Redesigning a minibinder against a Bacteroidales ferredoxin-domain protein

The target was the 4Fe-4S ferredoxin iron-sulfur binding domain-containing protein from Bacteroidales.

Target sequence: MSKDNDNYKGISRRDALKRMGLFIAGTATLSIPPALISCNKEKKKRIILYFTATGNSLYIARQLADENTELLSIPQMVKQNRHDFEADEIGIIYPIYGHMPPNMVRNFIKQARIKADYKFAVLTYGMLDFNAAELWNRISQKAGTKFDYINTLVMVDNWLPNFDMNEQMKMDKHIPEQVEKIKADLLKQRK

Starting binder sequence: PSIDEKLYYYLRVVDIDPENIEAIEKALELVSKLLKERPGNERLQDIYQSLSDIYDYVKDQRQ

Computed backbone of the complex, before any changes:
């Protein structure tokens, strides 16, 4: 999916040029603004490692992903004995359980070797996030990985008889607003 | 209880105890039934994917 980007730019190069008014018949040197060229060419490679039983953290991982993002399931990485990860940015997304990460995530981070210029965590919860971000900061640093950005995200998980997240998003705008804030923070590589 | 409500119950059990293979298997059964009824439902697809990943892990631990 993201490998077709070949298809990762969101719109085709031809469409982008049309929008900027850069299709001038025959006589103009195409002057693509440096900012537009930069946006099309300098996308950061991102890995998002995720764990979830209810699908919440995977849904958030998909919302944060772009065509240069690889989504990796933590249970699958553990099964494959894959412990080394390298990208420009690496994120981890998992549900807070009580105050703690899930046991599988705690064990995973102890063995993981994460190499990235920017490392982020997004911790999902249904009721209270307590001190989970602070606790993840301590757990991950003790395991040898420092995260530059740690945030939490509340997802209202009311009884949804049809399990339709699109319908939930229409009725509760807190999730889209939180996602947009996190996207902005990540774009700035906020710490 | 409806299939949806049973699935919520087992998802909570798996969330608390992700090595409970019986709960994982039951949840997979229930989400598969719901996906037959709602094959384009993205939330159910994500739940199925997530449970399958956990199931693969737990099965390997028991071998």

Nothing here was measured; every structure and outcome is a computed prediction.

The first mutant put arginine in place of Lys6 and glutamate in place of Asp15, both in helix 1 of a binder that had no reliable placement on the target. With these changes in place, the target was predicted to be engaged far better, and the mutant became the parent sequence, the basis for further changes until something bettered it. Arg6 found no lasting partner, but Glu15 hydrogen-bonded to the target's Thr52, Thr54 and Tyr97 and to the backbone of Ala53 and Thr54, and lay against Pro95. Hydroxyls and backbone amides suit a carboxylate, so this loop plausibly anchored the binder, although the two changes were not separated here.

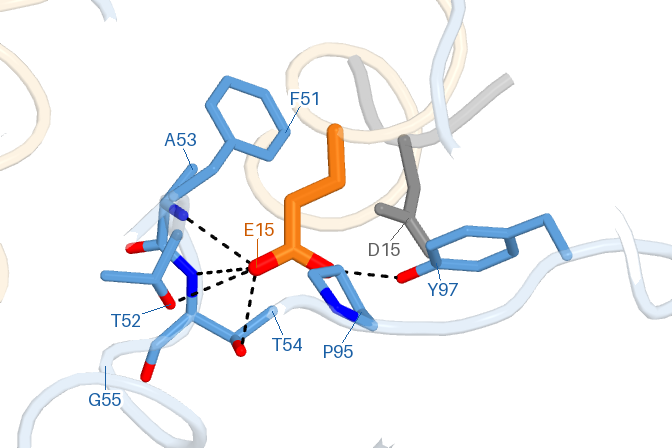
Glutamate (orange) in place of the binder's Asp15 (gray), with target residues including Thr52, Ala53, Thr54 and Tyr97 in blue. Only one of the repeated predictions is pictured each time, with dashes for its possible hydrogen bonds; only those that persist from model to model count as bonds in the text.

Next came methionine in place of Glu15, tyrosine in place of Pro18 and glutamate in place of Gln45. Pro18, in a binder loop, had rested on the target's Phe51 and Met104, while Gln45, in helix 3, had no consistent contact. For this combination, the model expected binding to fall sharply. The binder shifted, and Tyr18 reached the backbone of the target's Met104, but Met15 merely leaned on the target's Thr54 and Tyr97. Losing the glutamate's hydrogen bonds was a likely cost.

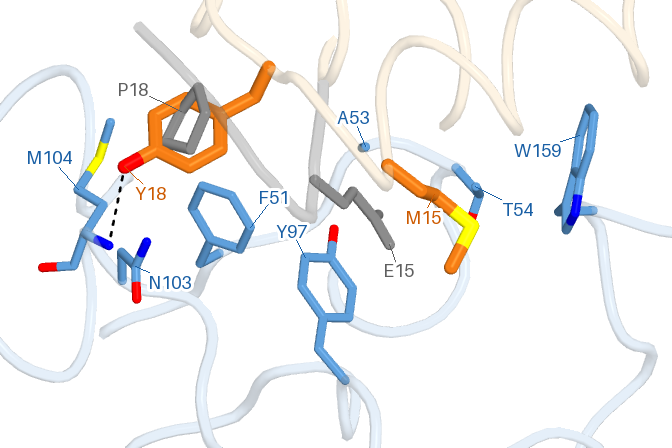
Methionine in place of Glu15 and tyrosine in place of Pro18, with the target's Phe51, Thr54, Tyr97 and Met104.

Another mutant carried phenylalanine in place of Arg12, isoleucine in place of Arg43 and asparagine in place of Asp60. Arg12, in helix 1, had grazed the target's Tyr97. From helix 3, Arg43 had hydrogen-bonded to the target's Asn56 and Thr54 backbone and lain against Gly55 and Phe163, while Asp60 had touched the target's Lys79. In sum, the prediction was a severe setback. No dependable complex emerged, so the blame could not be divided among the changes.

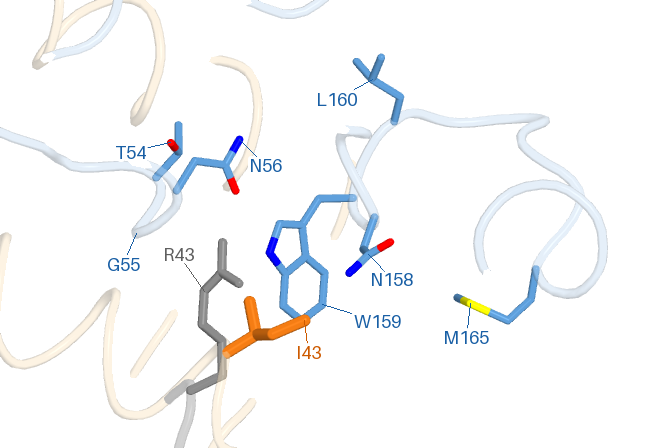
Isoleucine in place of Arg43, with the target's Thr54, Gly55, Asn56 and Leu160.

Glutamine in place of Arg12 was then tried alone, altering only that glancing contact with the target's Tyr97. When binding was modelled, the result was a large loss relative to the parent sequence. Gln12 brushed the target's Thr54 and Asp157, while Glu15 let go of the target's Thr52 and the binder's Leu11 left the target's Ala53. The damage seemed indirect, perhaps from helix 1 sitting less well on the loop.

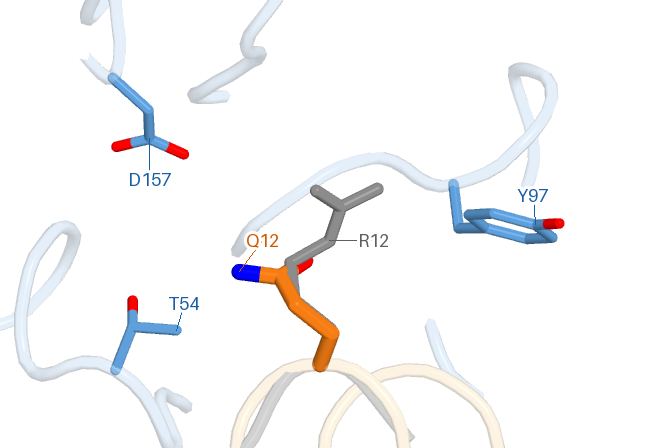
Glutamine in place of Arg12, with the target's Thr54, Tyr97 and Asp157.

Aspartate in place of Glu15 restored the starting residue where glutamate had bonded to the target's Thr52 to Thr54 loop and Tyr97. The computed effect was a probable impairment, and a large one. Asp15 still hydrogen-bonded to the target's Tyr97 and Ala53 backbone, but reached neither threonine. The charge was the same and the side chain one methylene shorter, which suggested that reach mattered here.

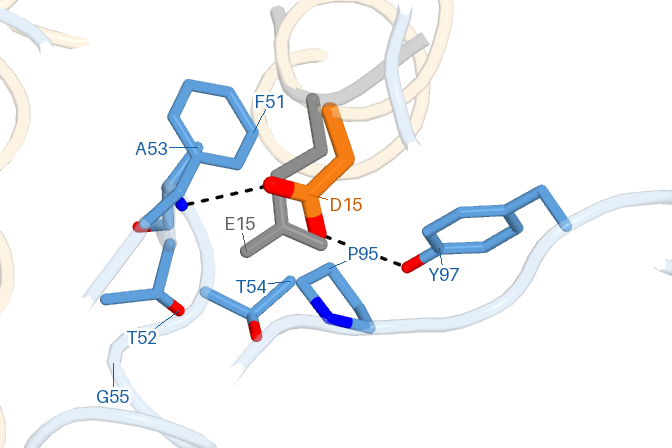
Aspartate in place of Glu15, with the target's Thr52, Ala53, Thr54 and Tyr97.

Valine in place of Glu15 was paired with leucine in place of Arg43; both old residues had hydrogen-bonded to the backbone of the target's Thr54. Judged against the parent sequence, this mutant's predicted hold was far looser. Val15 touched only the target's Tyr97, and Leu43 lay against the target's Gly55, Phe163 and Met165. Nonpolar packing apparently could not replace the hydrogen bonds, even with some new contacts elsewhere.

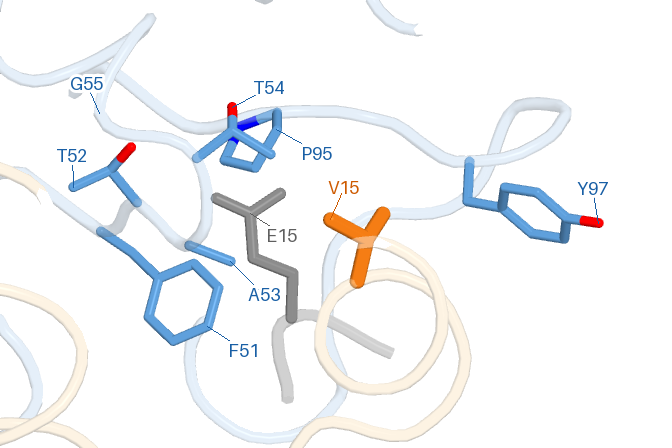
Valine in place of Glu15, with the target's Thr52, Thr54, Pro95 and Tyr97.

In helix 3, glutamate in place of Arg43 came with lysine in place of Ile54. The arginine had bonded to the target's Thr54 and Asn56, and the isoleucine had nestled against the target's Phe51 and Pro75. With these changes in place, the target was predicted to be engaged far worse, and the binder could not be placed with confidence. Either reversing the charge at position 43 or bringing a charge to a hydrophobic patch could have been responsible.

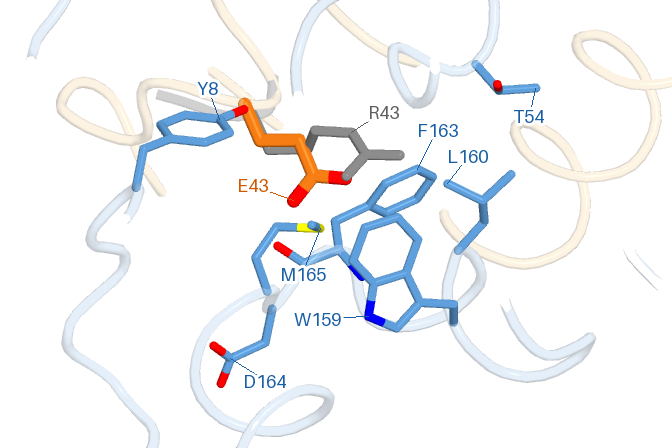
Glutamate in place of Arg43, with the mutant laid onto the earlier design's pose, beside the target's Thr54, Leu160, Phe163 and Asp164.

The next mutant had glutamine in place of Leu44 and methionine in place of Leu51, also in helix 3. Leu44 had made no regular contact, and Leu51 had only skimmed the target's Ala53. For this pair, the model expected binding to fall steeply. Met51 settled against the target's Ala53 and Gln44 just reached the target's Asn162, but the binder moved and Glu15 lost the target's Thr52. The leucines may have helped hold the binder's helices in position.

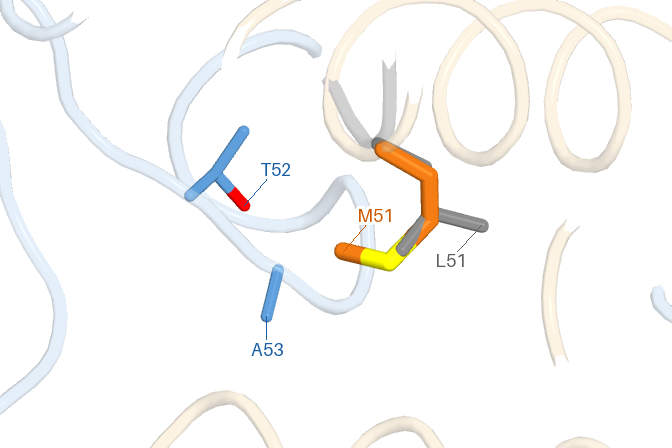
Methionine in place of Leu51, with the old binder laid onto the new pose, beside the target's Thr52 and Ala53.

Tryptophan in place of Asp56 changed a helix 3 residue that had lain against the target's Lys79. The predicted verdict was a major setback. Trp56 kept that contact, and the binder's Asp53 gained a hydrogen bond to the target's Gln76, but Glu15 again parted from the target's Thr52, and Leu11 from the target's Ala53. The bulky ring may have disturbed the fit at a distance, and removing an acid beside a lysine may also have hurt.

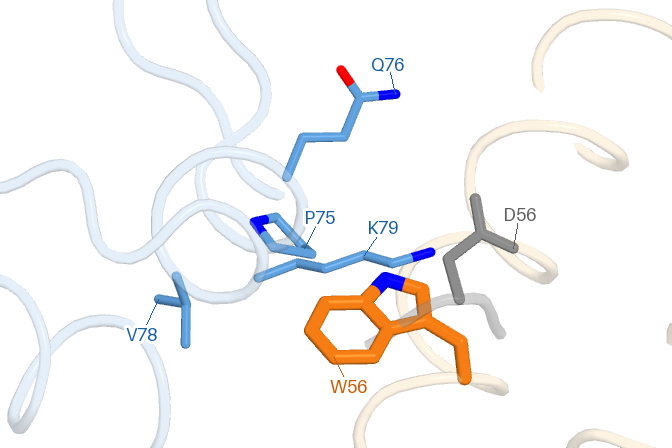
Tryptophan in place of Asp56, with the target's Pro75, Gln76, Val78 and Lys79.

Leucine in place of the binder's Tyr8 was combined with leucine in place of Arg43. The tyrosine, in helix 1, had lightly touched the target's Asp157 and Phe163, and the arginine had bonded to its Thr54 and Asn56. Modelled binding showed a heavy loss relative to the parent sequence. Both leucines met the target's Leu160, and Arg12 formed a salt bridge with the target's Asp157, but position 43 no longer made hydrogen bonds. Hydrophobic contact again looked a poor trade, though the lost tyrosine may have contributed.

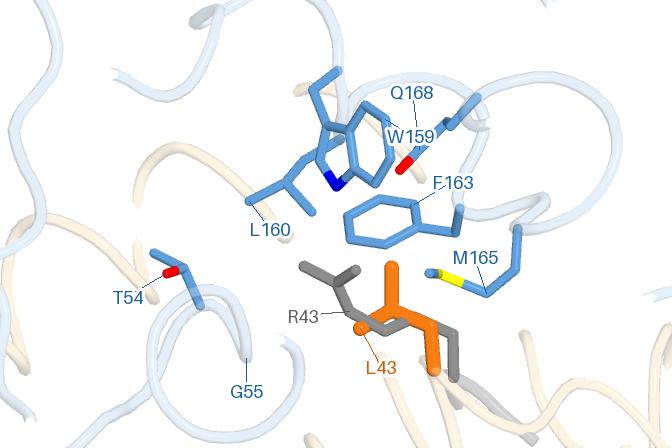
Leucine in place of Arg43, with the target's Gly55, Leu160, Phe163 and Met165.

Valine in place of Glu15 returned, now with isoleucine in place of Leu44 and leucine in place of Ile47. Glu15 had gripped the target's threonine loop, Leu44 had lacked a partner, and Ile47, in helix 3, had touched the target's Thr54 and Phe163. The calculation pointed to a probable, severe impairment. It gave no trustworthy arrangement to inspect; the missing carboxylate was a natural suspect, but the altered branching in helix 3 could not be excluded.

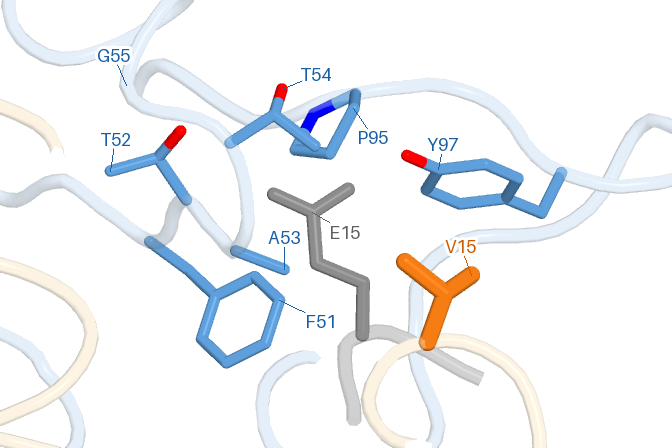
Valine in place of Glu15, beside the target's Thr52, Ala53, Thr54 and Tyr97.

Then came arginine in place of Val14, lysine in place of Glu42 and glycine in place of Asp60. Val14, in helix 1, had touched the target's Ala53, and the two helix 3 acids had touched the target's Tyr8 and Lys79, respectively. Against the parent sequence, the computed hold was much looser, and no convincing binding position was found. Crowding at the loop, added positive charge and a helix-weakening glycine were all possible causes.

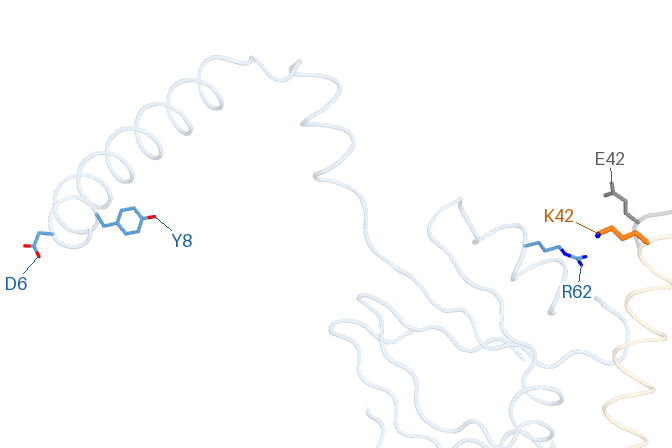
Lysine in place of Glu42, with the target's Asp6, Tyr8 and Arg62.

Alanine in place of Arg43 and lysine in place of Leu44 altered neighbours, of which only the arginine had held the target, around Thr54, Asn56 and Phe163. With this pair in place, the target was predicted to be engaged worse than by the parent sequence. Ala43 scarcely reached the target's Asp164 and Met165, and Lys44 made no persistent contact. The loss fitted a role for the arginine's hydrogen bonds, though it was milder than in the other mutants at position 43.

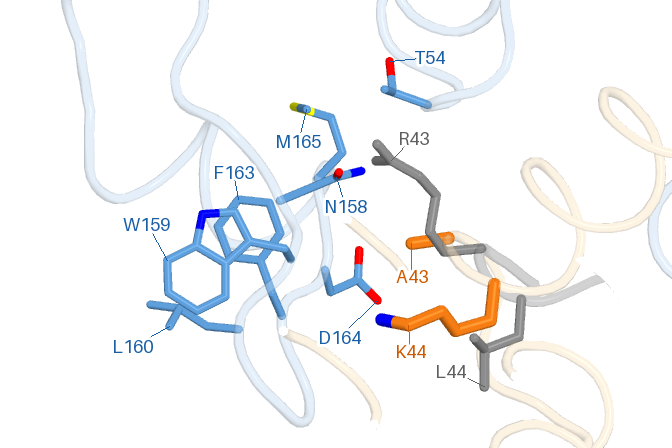
Alanine in place of Arg43 and lysine in place of Leu44, with the target's Thr54, Phe163, Asp164 and Met165.

Methionine in place of Asp60 changed the residue that had met the target's Lys79 near the end of helix 3. For this change, the model expected binding to fall. Met60 found nothing steady to touch, and the binder's Tyr57 left the target's Pro75, although Asp56 gained a salt bridge to the target's Lys79. An acid probably suited the neighbourhood of that lysine better.

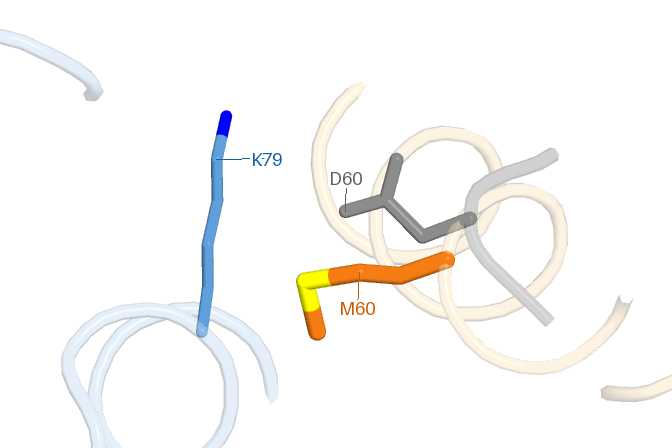
Methionine in place of Asp60, with the target's Lys79.

Alanine in place of Leu11 shortened a helix 1 side chain that had lain on the target's Ala53, Thr54 and Phe163. In sum, the prediction was an improvement, and this mutant became the parent sequence. Ala11 kept the target's Ala53 and Thr54, though both it and Arg43 lost the target's Phe163. In helix 3, Gln49 gained a hydrogen bond to the target's Tyr50, and the binder's Ser50 met the target's Ala53. The smaller residue may have let the helices settle closer around the loop.

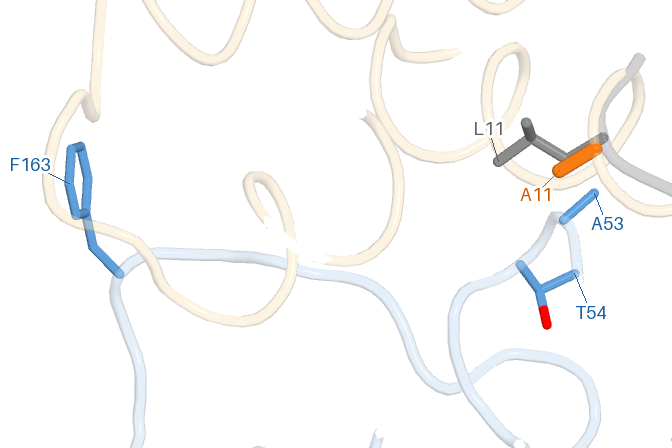
Alanine in place of Leu11, with the target's Ala53, Thr54 and Phe163.

On that background came glutamine in place of Arg12, glutamate in place of Asp53 and valine in place of Tyr57. Arg12 had rested on the target's Tyr97, Asp53 had hydrogen-bonded to the target's Ser73 and, through backbone, Gln76, and Tyr57 had covered the target's Pro75, Val78, Lys79 and Met104. When binding was modelled, the result was a gain over the parent sequence, and all three changes were kept.

The binder shifted. Gln12 added a hydrogen bond to the backbone of the target's Asp157, the Glu53 side chain bonded to the target's Ser73 and Gln76, and Val57 kept the tyrosine's partners. The recent contacts of Gln49 and Ser50 disappeared, but Glu42 and Asp60 formed salt bridges with the target's Arg62 and Lys79, respectively. The gain probably reflected this overall reseating; no single change could be credited, and Gln12 alone had fared badly in the earlier parent sequence.

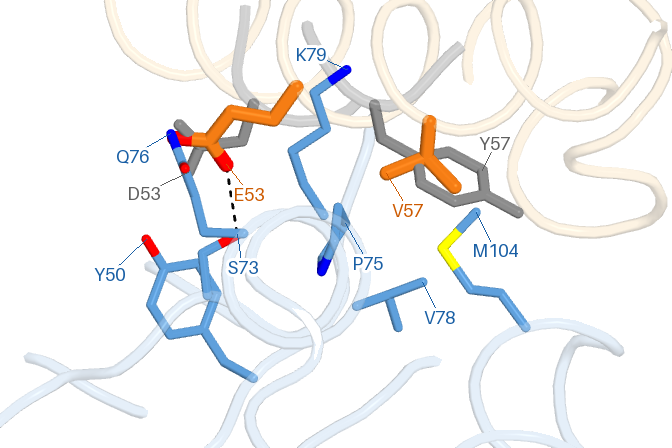
Valine in place of Tyr57 and glutamate in place of Asp53, with the target's Ser73, Pro75, Gln76, Val78, Lys79 and Met104.

A further mutant put asparagine in place of Gln12, tyrosine in place of Asn41 and histidine in place of Glu53. Gln12 and the loop residue Asn41 had bonded to the target's backbone at Asp157 and Asn162, respectively, and Glu53 to its Ser73 and Gln76. The computed effect was a probable impairment, so the parent sequence stood. Asn12 hydrogen-bonded to the target's Tyr97, Tyr41 leaned on the target's Phe163, and His53 retained the glutamate's partners. The bonds to the Asp157 and Asn162 backbone were gone, which may explain the decline.

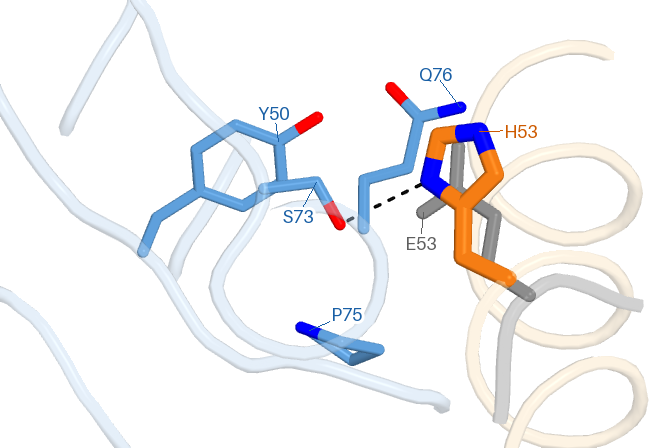
Histidine in place of Glu53, with the target's Tyr50, Ser73, Pro75 and Gln76.

The best design overall thus differed from the start by Arg6, Ala11, Gln12, Glu15, Glu53 and Val57. It was predicted to bind far better than the starting binder, through a confidently modelled interface.

Final binder sequence: PSIDERLYYYAQVVEIDPENIEAIEKALELVSKLLKERPGNERLQDIYQSLSEIYDVVKDQRQ

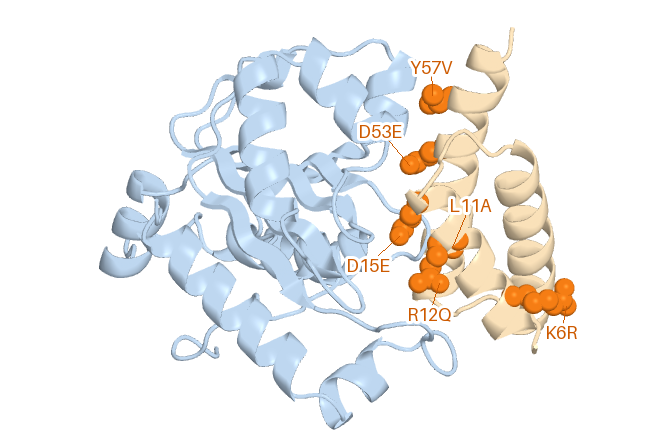
The whole final complex, with the target pale blue, the binder pale orange and the side chains that differ from the start as orange spheres.

Above all, the predictions favored a polar grip on the target's Thr52 to Asn56 stretch. That meant glutamate at binder position 15, long enough to reach both threonines as well as the target's Tyr97, and probably arginine at 43, although it was never changed alone. Beside them, alanine was preferred to leucine at 11. Hydrophobic residues completed the fit, with Ile47 on the target's Phe163, the binder's Tyr8 on the target's Trp159 and Leu160, and Pro18, Ile54 and Val57 across the target's Phe51, Pro75 and Met104. Along helix 3, acids at 42 and 46 faced the target's Arg62, one at 53 its Ser73 and Gln76, and one at 60 its Lys79.

The predictions disfavored shorter or nonpolar residues at 15, tryptophan at 56, methionine at 60 and every combination that removed Arg43. Glutamine at 12 was accepted only alongside other changes, and new contacts elsewhere never made up for loosening Glu15 from the target's Thr52.